The target was the bacterial Hypervirulence associated protein TUDOR domain-containing protein.

Its sequence: MRKGTQVSWKYGTGTATGKIEETHKESVTRKLQGAEITRNGTPDNPAFLIVQENGDRVLKLQSEVKAAVPKAKK

The starting minibinder: SNLSPEEVSRKLSRQLDFVLNQFGGGIPELTEERIEQLKKDISERFEAGESPEELLRFIQEQLQKMGVKDIRFTKDALQ

Co-folded model of the target and the binder:
Amino acid sequence: MRKGTQVSWKYGTGTATGKIEETHKESVTRKLQGAEITRNGTPDNPAFLIVQENGDRVLKLQSEVKAAVPKAKK
Amino acid sequence: SNLSPEEVSRKLSRQLDFVLNQFGGGIPELTEERIEQLKKDISERFEAGESPEELLRFIQEQLQKMGVKDIRFTKDALQ
């Protein structure tokens, strides 16, 4: 997955989406919304900094997300 | 620098929503229902006179009990 790829993950009872802004193939720490978040990225399971439409950011491993809705989501 | 009671409650509620967004789906105990209960607990504790620092500690302890470990709250959560 590359910068600009849209991804999804579970959020409460629904599904959240966002676009990959950064890819980290090693451990990364970011301050997000007043908290320090650490994800241990690897070449096989990189950490993505993801930006949602409202500007919120999350730091997720590739294994924690799915490529966002292909056209066949029906 | 002085946050009103309403601002503290709002900021901490946003923090809990962020936790759900950041870690939800991968931690079974971390549910929307548990987050809403924590928000109520925070409101009650704040009305009972707990400081912002005491509230952050309570949240960190509750999240740790649910298995949320790769997070460290900073004082910016209340700024």

All the structures and binding effects here were computed, not measured, and may be mistaken.

We began with Q15P+T74H. The binder's Q15, in the first helix, hydrogen-bonded to the backbone of target Q33, while its loop residue T74 bonded to target G34 and rested against E36. Predicted binding weakened, so the starting design remained our baseline. Both new residues only grazed their partners, and the lost hydrogen bonds offered a likely reason.

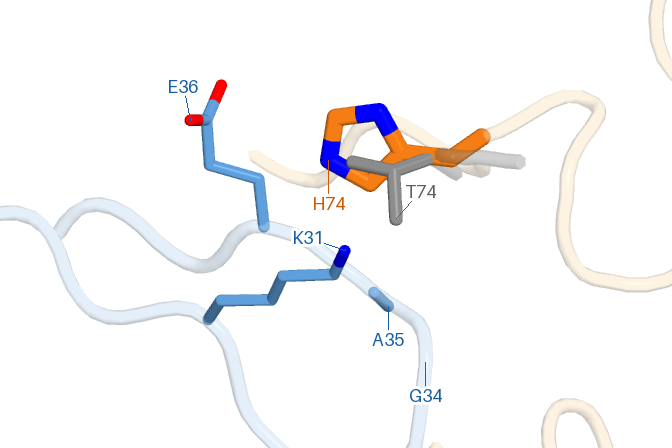
T74H beside target G34 and E36, with the old side chain gray, the new one orange and target residues blue. These views use one predicted model apiece and draw its polar contacts as dashes; the text follows the consensus of the predictions, so the two can differ.

In L20H+D70S, the first-helix leucine had touched target Y11, and the loop aspartate had made a backbone bond with target T38 and a salt bridge with R39. Computed affinity showed no real departure from the baseline, which stayed. H20 added a bond to the backbone of target G12, while S70 held T38 but lost the bridge. Perhaps these changes offset each other, or neither mattered much.

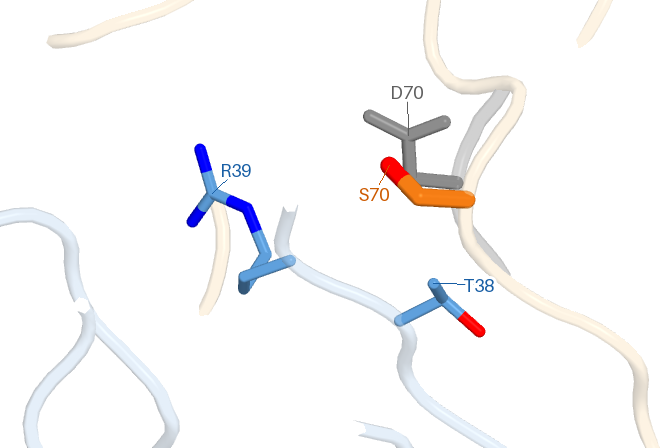
D70S beside target T38 and R39.

F18Y+Q22V+D70T changed that aspartate again, along with two first-helix residues. F18 had lain against target L32, Q33 and I37, and Q22 against I37, V58 and L59, bonding to the L59 backbone. The prediction was a looser binder, and the design was dropped. Y18 and T70 gained hydrogen bonds, but V22 lost target I37 and L59, suggesting that glutamine's reach and amide mattered.

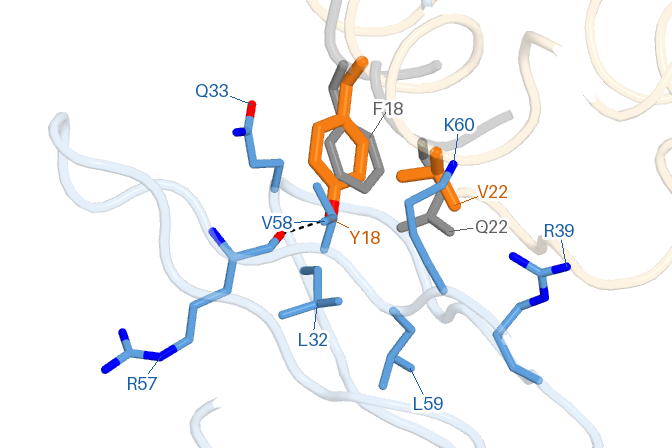
Q22V and F18Y near target L32, Q33, R57, V58 and L59.

D70G+F73I removed the side chain that bridged to target R39 and replaced a strand phenylalanine lying against target A35. The modelled interface was far more stable, and this became the baseline. G70 kept the backbone bond to target T38, while I73 only brushed G34 and A35. Those contacts did not explain the gain. Glycine's flexibility may have eased backbone pairing, but neither replacement was tested alone.

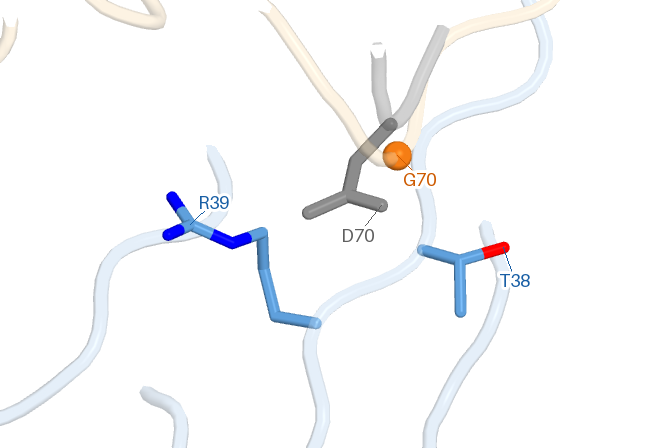
D70G beside target T38 and R39.

On that baseline came L20Y+T74S, where leucine had touched target Y11 and threonine had bonded to G34 through both backbone and side chain. The binding prediction weakened, and neither was kept. Y20 added contact with target G12, but binder E32 lost its own, and S74 retained only the backbone bond. Threonine's methyl group may have helped orient its hydroxyl.

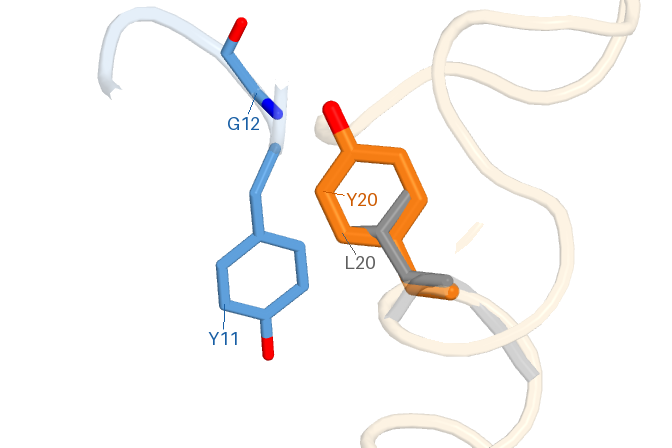
L20Y beside target Y11 and G12.

Before L20S+F23W+E32K, L20 had met target Y11, first-helix F23 had met I37 and R39, and second-helix E32 had touched G12 and bonded to T13. Expected affinity declined, so the baseline stood. S20 still reached target Y11, but W23 lost R39 and K32 merely skimmed T13. A smaller surface at 20, a bulkier ring at 23 or the reversed charge at 32 could each have contributed.

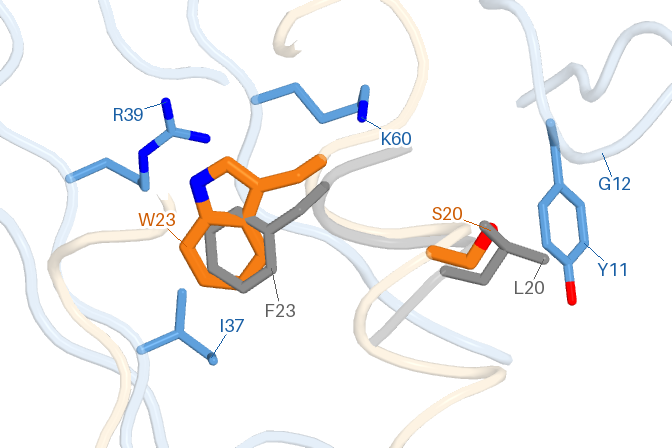
F23W and L20S near target Y11, I37 and R39.

E32Q+A77G altered the same glutamate facing target G12 and T13, plus a loop alanine that grazed G34. This was predicted to loosen binding and was set aside. Q32 lost the bond to target T13, and G77 remained marginal. The neutral amide may have been a poorer hydrogen-bond acceptor, or glycine may have made the loop too mobile.

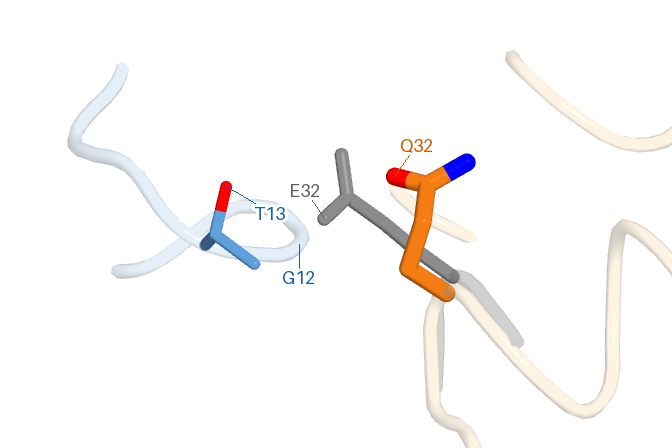
E32Q beside target G12 and T13.

In N21V+R72Q, the first-helix asparagine had bonded to target W9, Q52 and K60, and the strand arginine had formed a salt bridge with E36. The computed interface was about as stable as before, leaving the baseline in place. V21 kept a backbone bond to target W9 and nestled against W9 and Y11, while Q72 kept only its backbone pairing. Nonpolar contact may have compensated for the polar losses.

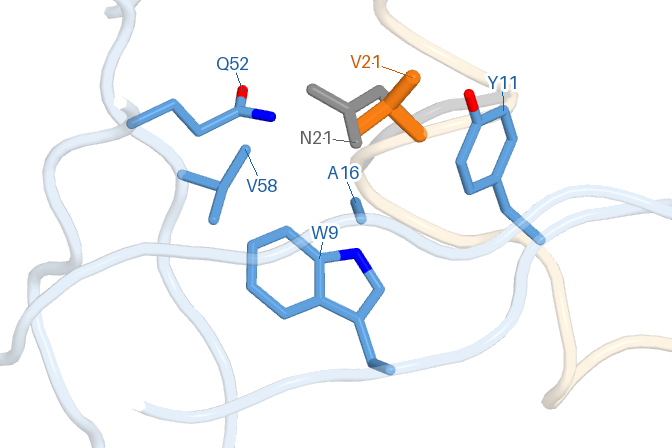
N21V among target W9, Y11 and Q52.

Q22R+G70F replaced the glutamine lying across target I37, V58 and L59 and the glycine paired with T38. Predicted binding weakened sharply, and both were discarded. R22 formed a salt bridge with target D56, F70 leaned on R39, and the binder shifted, losing contacts from F18, L20 and N21. The new charge pair apparently could not repay that disruption, though either larger side chain might have caused it.

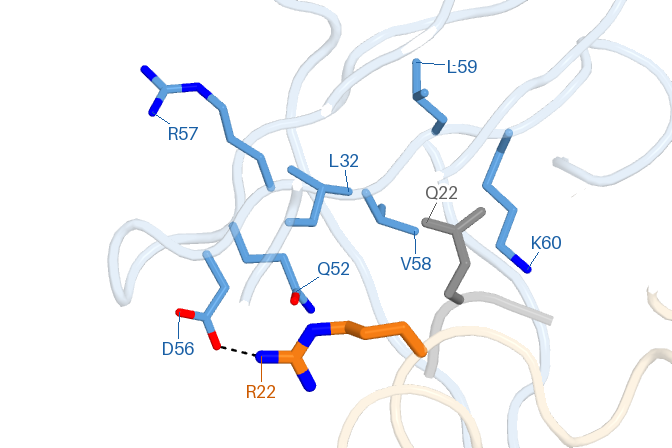
Q22R near target D56, V58, L59 and K60.

I73V+A77V involved two residues with only glancing contacts, I73 at target G34 and A35, and A77 at G34. Modelled affinity hardly departed from the baseline, which was retained. Both valines also stayed at the fringe, so these modest nonpolar changes probably had little to act on.

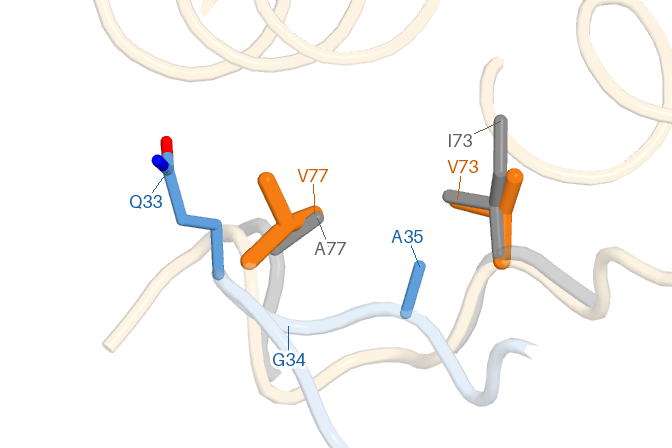
I73V and A77V beside target Q33, G34 and A35.

In L20F+G26S+I35V, L20 had touched target Y11, while the binder's loop G26 and second-helix I35 had no lasting target partner. The result was a tighter binder by prediction, and it became the baseline. F20 covered target Y11 and G12, S26 hydrogen-bonded to E64, and V35 stayed off the interface. The broad ring and the new polar contact were both plausible contributors.

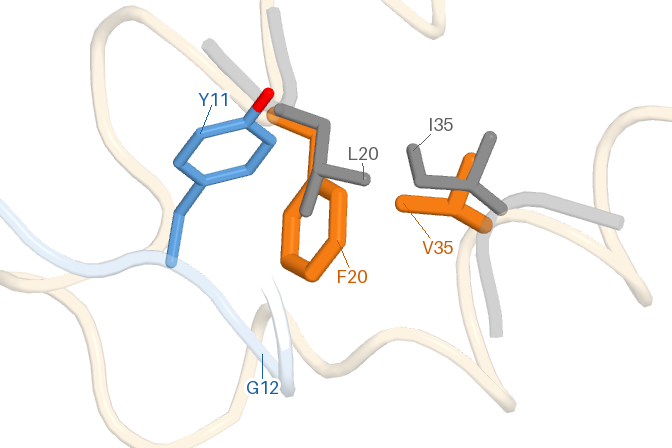
L20F and I35V, with target Y11 and G12.

I42V+A77V paired a second-helix position lacking persistent target contact with the alanine that grazed target G34. The predicted interface was about as stable, and nothing was carried forward. V42 remained uninvolved and V77 peripheral. Binder Q15 lost its bond to target Q33, hinting that this bond was dispensable.

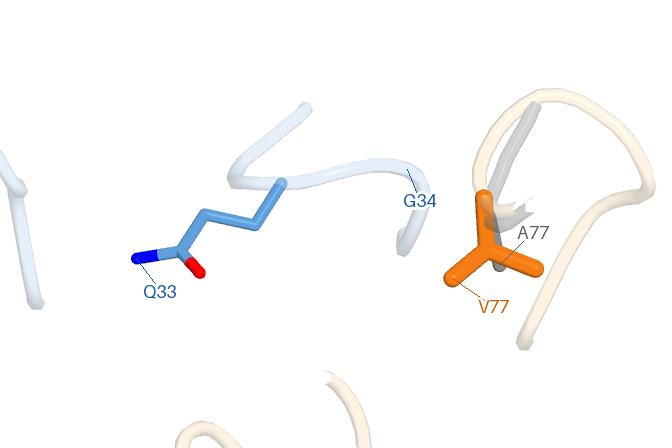
A77V beside target Q33 and G34.

Before R14E+F23I+I71Y, first-helix R14 had brushed target Q33, F23 had rested on I37 and R39, and strand residue I71 on A35 and I37. Binding was computed to weaken, so the baseline held. E14 lost touch with the target and I23 came away from I37, whereas Y71 kept its partners. Losing the ring against target I37 was a plausible cost, though not an isolated one.

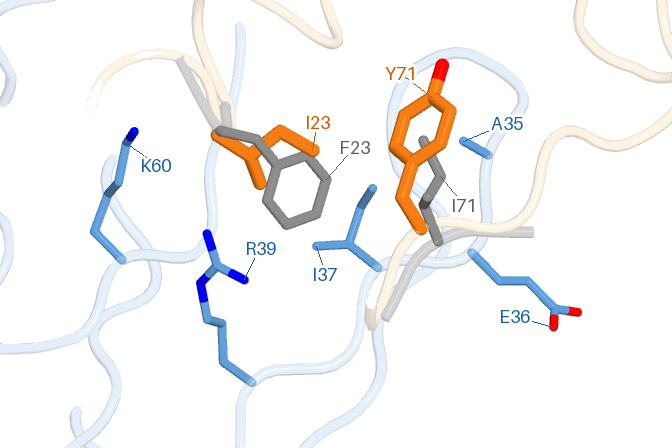
I71Y and F23I near target A35, I37 and R39.

I71L+A77V revisited the isoleucine against target A35 and I37 and the alanine near G34. Expected affinity stayed level, and the baseline was unchanged. Both new residues made only light contact, suggesting that position 71 tolerated a looser fit from a similar nonpolar side chain.

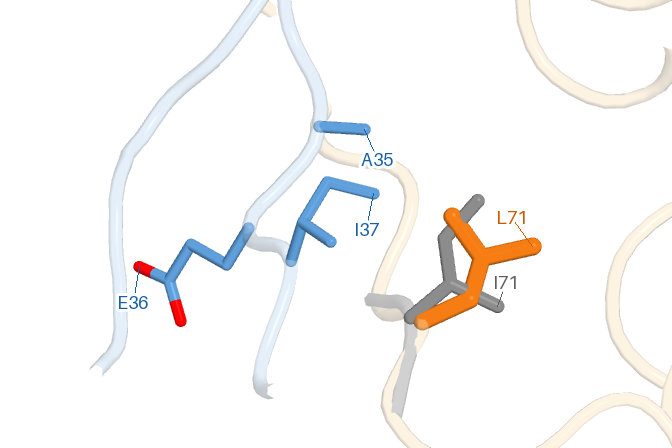
I71L beside target A35, E36 and I37.

Q15F+A77V combined that same replacement near target G34 with a change to the glutamine that bonded to the Q33 backbone. This was predicted to tighten binding, and it became the baseline. F15 lay against target A35, and V77 now settled onto G34. Nonpolar contact plausibly outweighed the lost bond. Earlier designs containing A77V had brought no gain, which pointed toward F15 or the two working together.

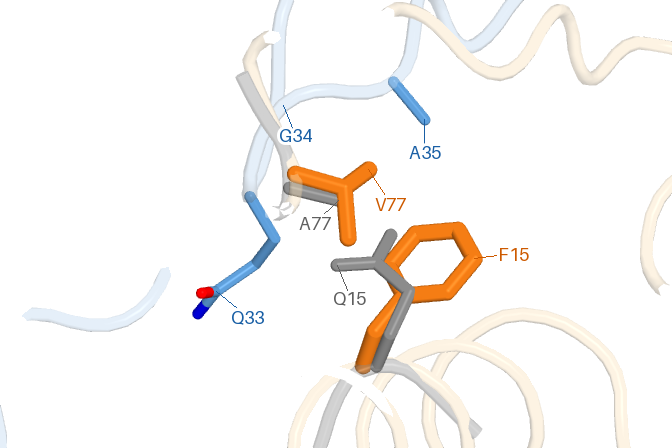
Q15F and A77V beside target Q33, G34 and A35.

In G25L+T74N, the loop glycine had skimmed target K10 and Y11, and the threonine had bonded to G34. The modelled interface was less stable, and the design was dropped. L25 reached target E64, but N74 lost the G34 bonds, and binder N21 lost its backbone bond to target W9. Threonine again seemed useful, although removing a flexible glycine could also have hurt.

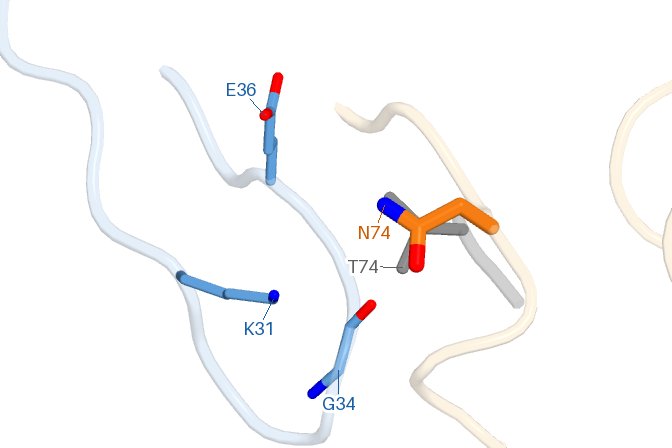
T74N near target K31, G34 and E36.

S26N+R72H changed the serine bonded to target E64 and the arginine bridged to E36. The binding prediction was essentially unchanged, and we kept the baseline. N26 preserved the bond to target E64, and H72 held E36 without a salt bridge. As with glutamine earlier, backbone pairing seemed to matter more than charge at 72.

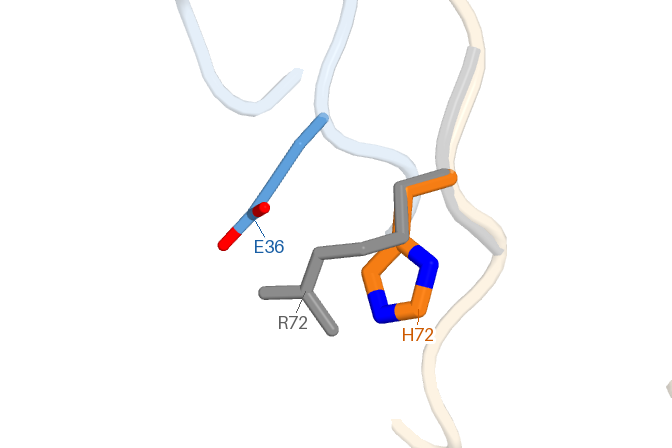
R72H beside target E36.

Before F20A+E32L+D76P, F20 had covered target Y11 and G12, E32 had bonded to T13, and loop residue D76 had formed a salt bridge with K31. Computed affinity declined steeply, and none was kept. A20 touched only target Y11, L32 met G12 without the T13 bond, and P76 lost K31. Weakening several sites together probably explained the size of the drop.

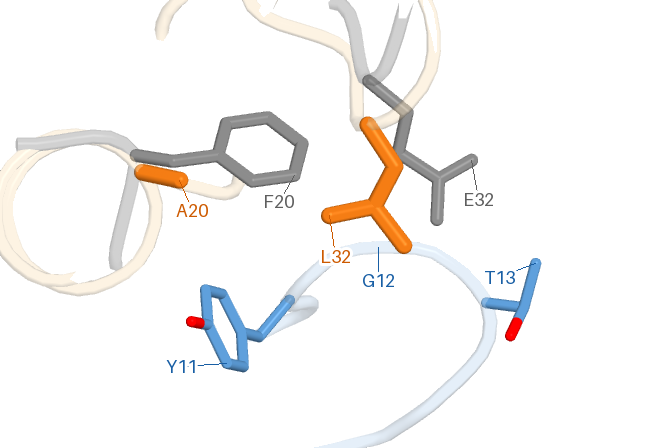
E32L and F20A beside target Y11, G12 and T13.

F18M+N21P replaced the ring against target L32, Q33 and I37 and the asparagine bonded to W9, Q52 and K60. A looser binder was predicted, so the baseline stayed. M18 kept only target Q33, and P21 kept Y11 and a backbone bond to W9. Since valine had seemed tolerable at 21, lost aromatic contact or proline straining the helix looked likelier than the missing amide alone.

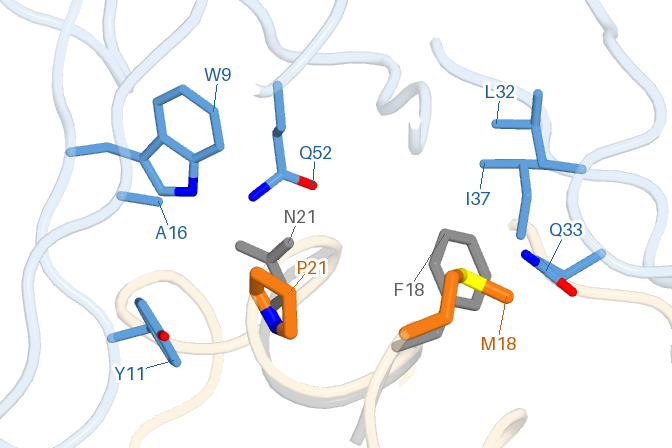
N21P and F18M near target W9, Y11, L32, Q33 and I37.

The best design overall thus carried Q15F+L20F+G26S+I35V+D70G+F73I+A77V. It had a confidently modelled interface and was predicted to bind far better than the start.

Its sequence: SNLSPEEVSRKLSRFLDFVFNQFGGSIPELTEERVEQLKKDISERFEAGESPEELLRFIQEQLQKMGVKGIRITKDVLQ

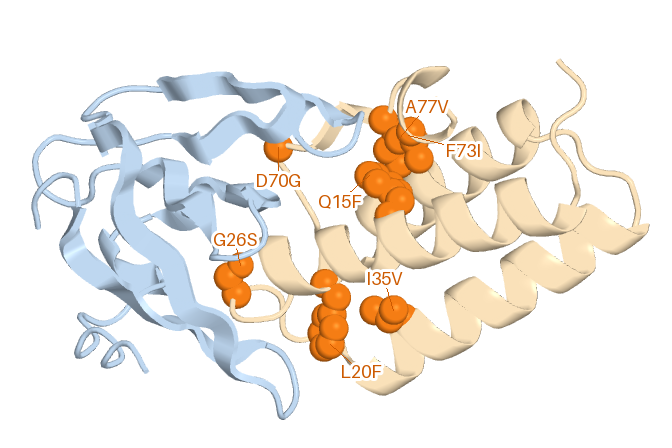
The final complex, with the target pale blue, the binder pale orange and side chains that differ from the start as orange spheres.

So what did this target want? Replacements always came in groups, so the lessons for single positions remained inferences. Along the binder's first helix, the predictions favored phenylalanines: F15 against target A35, F18 against L32 and I37, F20 over Y11 and G12, and F23 against I37. Among them, they favored a glutamine at 22 that reached the backbone of target L59. Farther along, they favored a small polar residue at 26 for target E64 and a glutamate at 32 for T13.

Around the binder's strand, they favored backbone pairing from 70, 72 and 74 to target T38, E36 and G34. The best arrangement had glycine at 70, aliphatic side chains at 71, 73 and 77, threonine at 74, and aspartate at 76 facing target K31. Salt bridges from 70 and 72 appeared optional. The changes to avoid, judging by the designs predicted to bind less well, were prolines at contact positions, very small residues at 20, and giving up F18, Q22, F23, E32 or T74.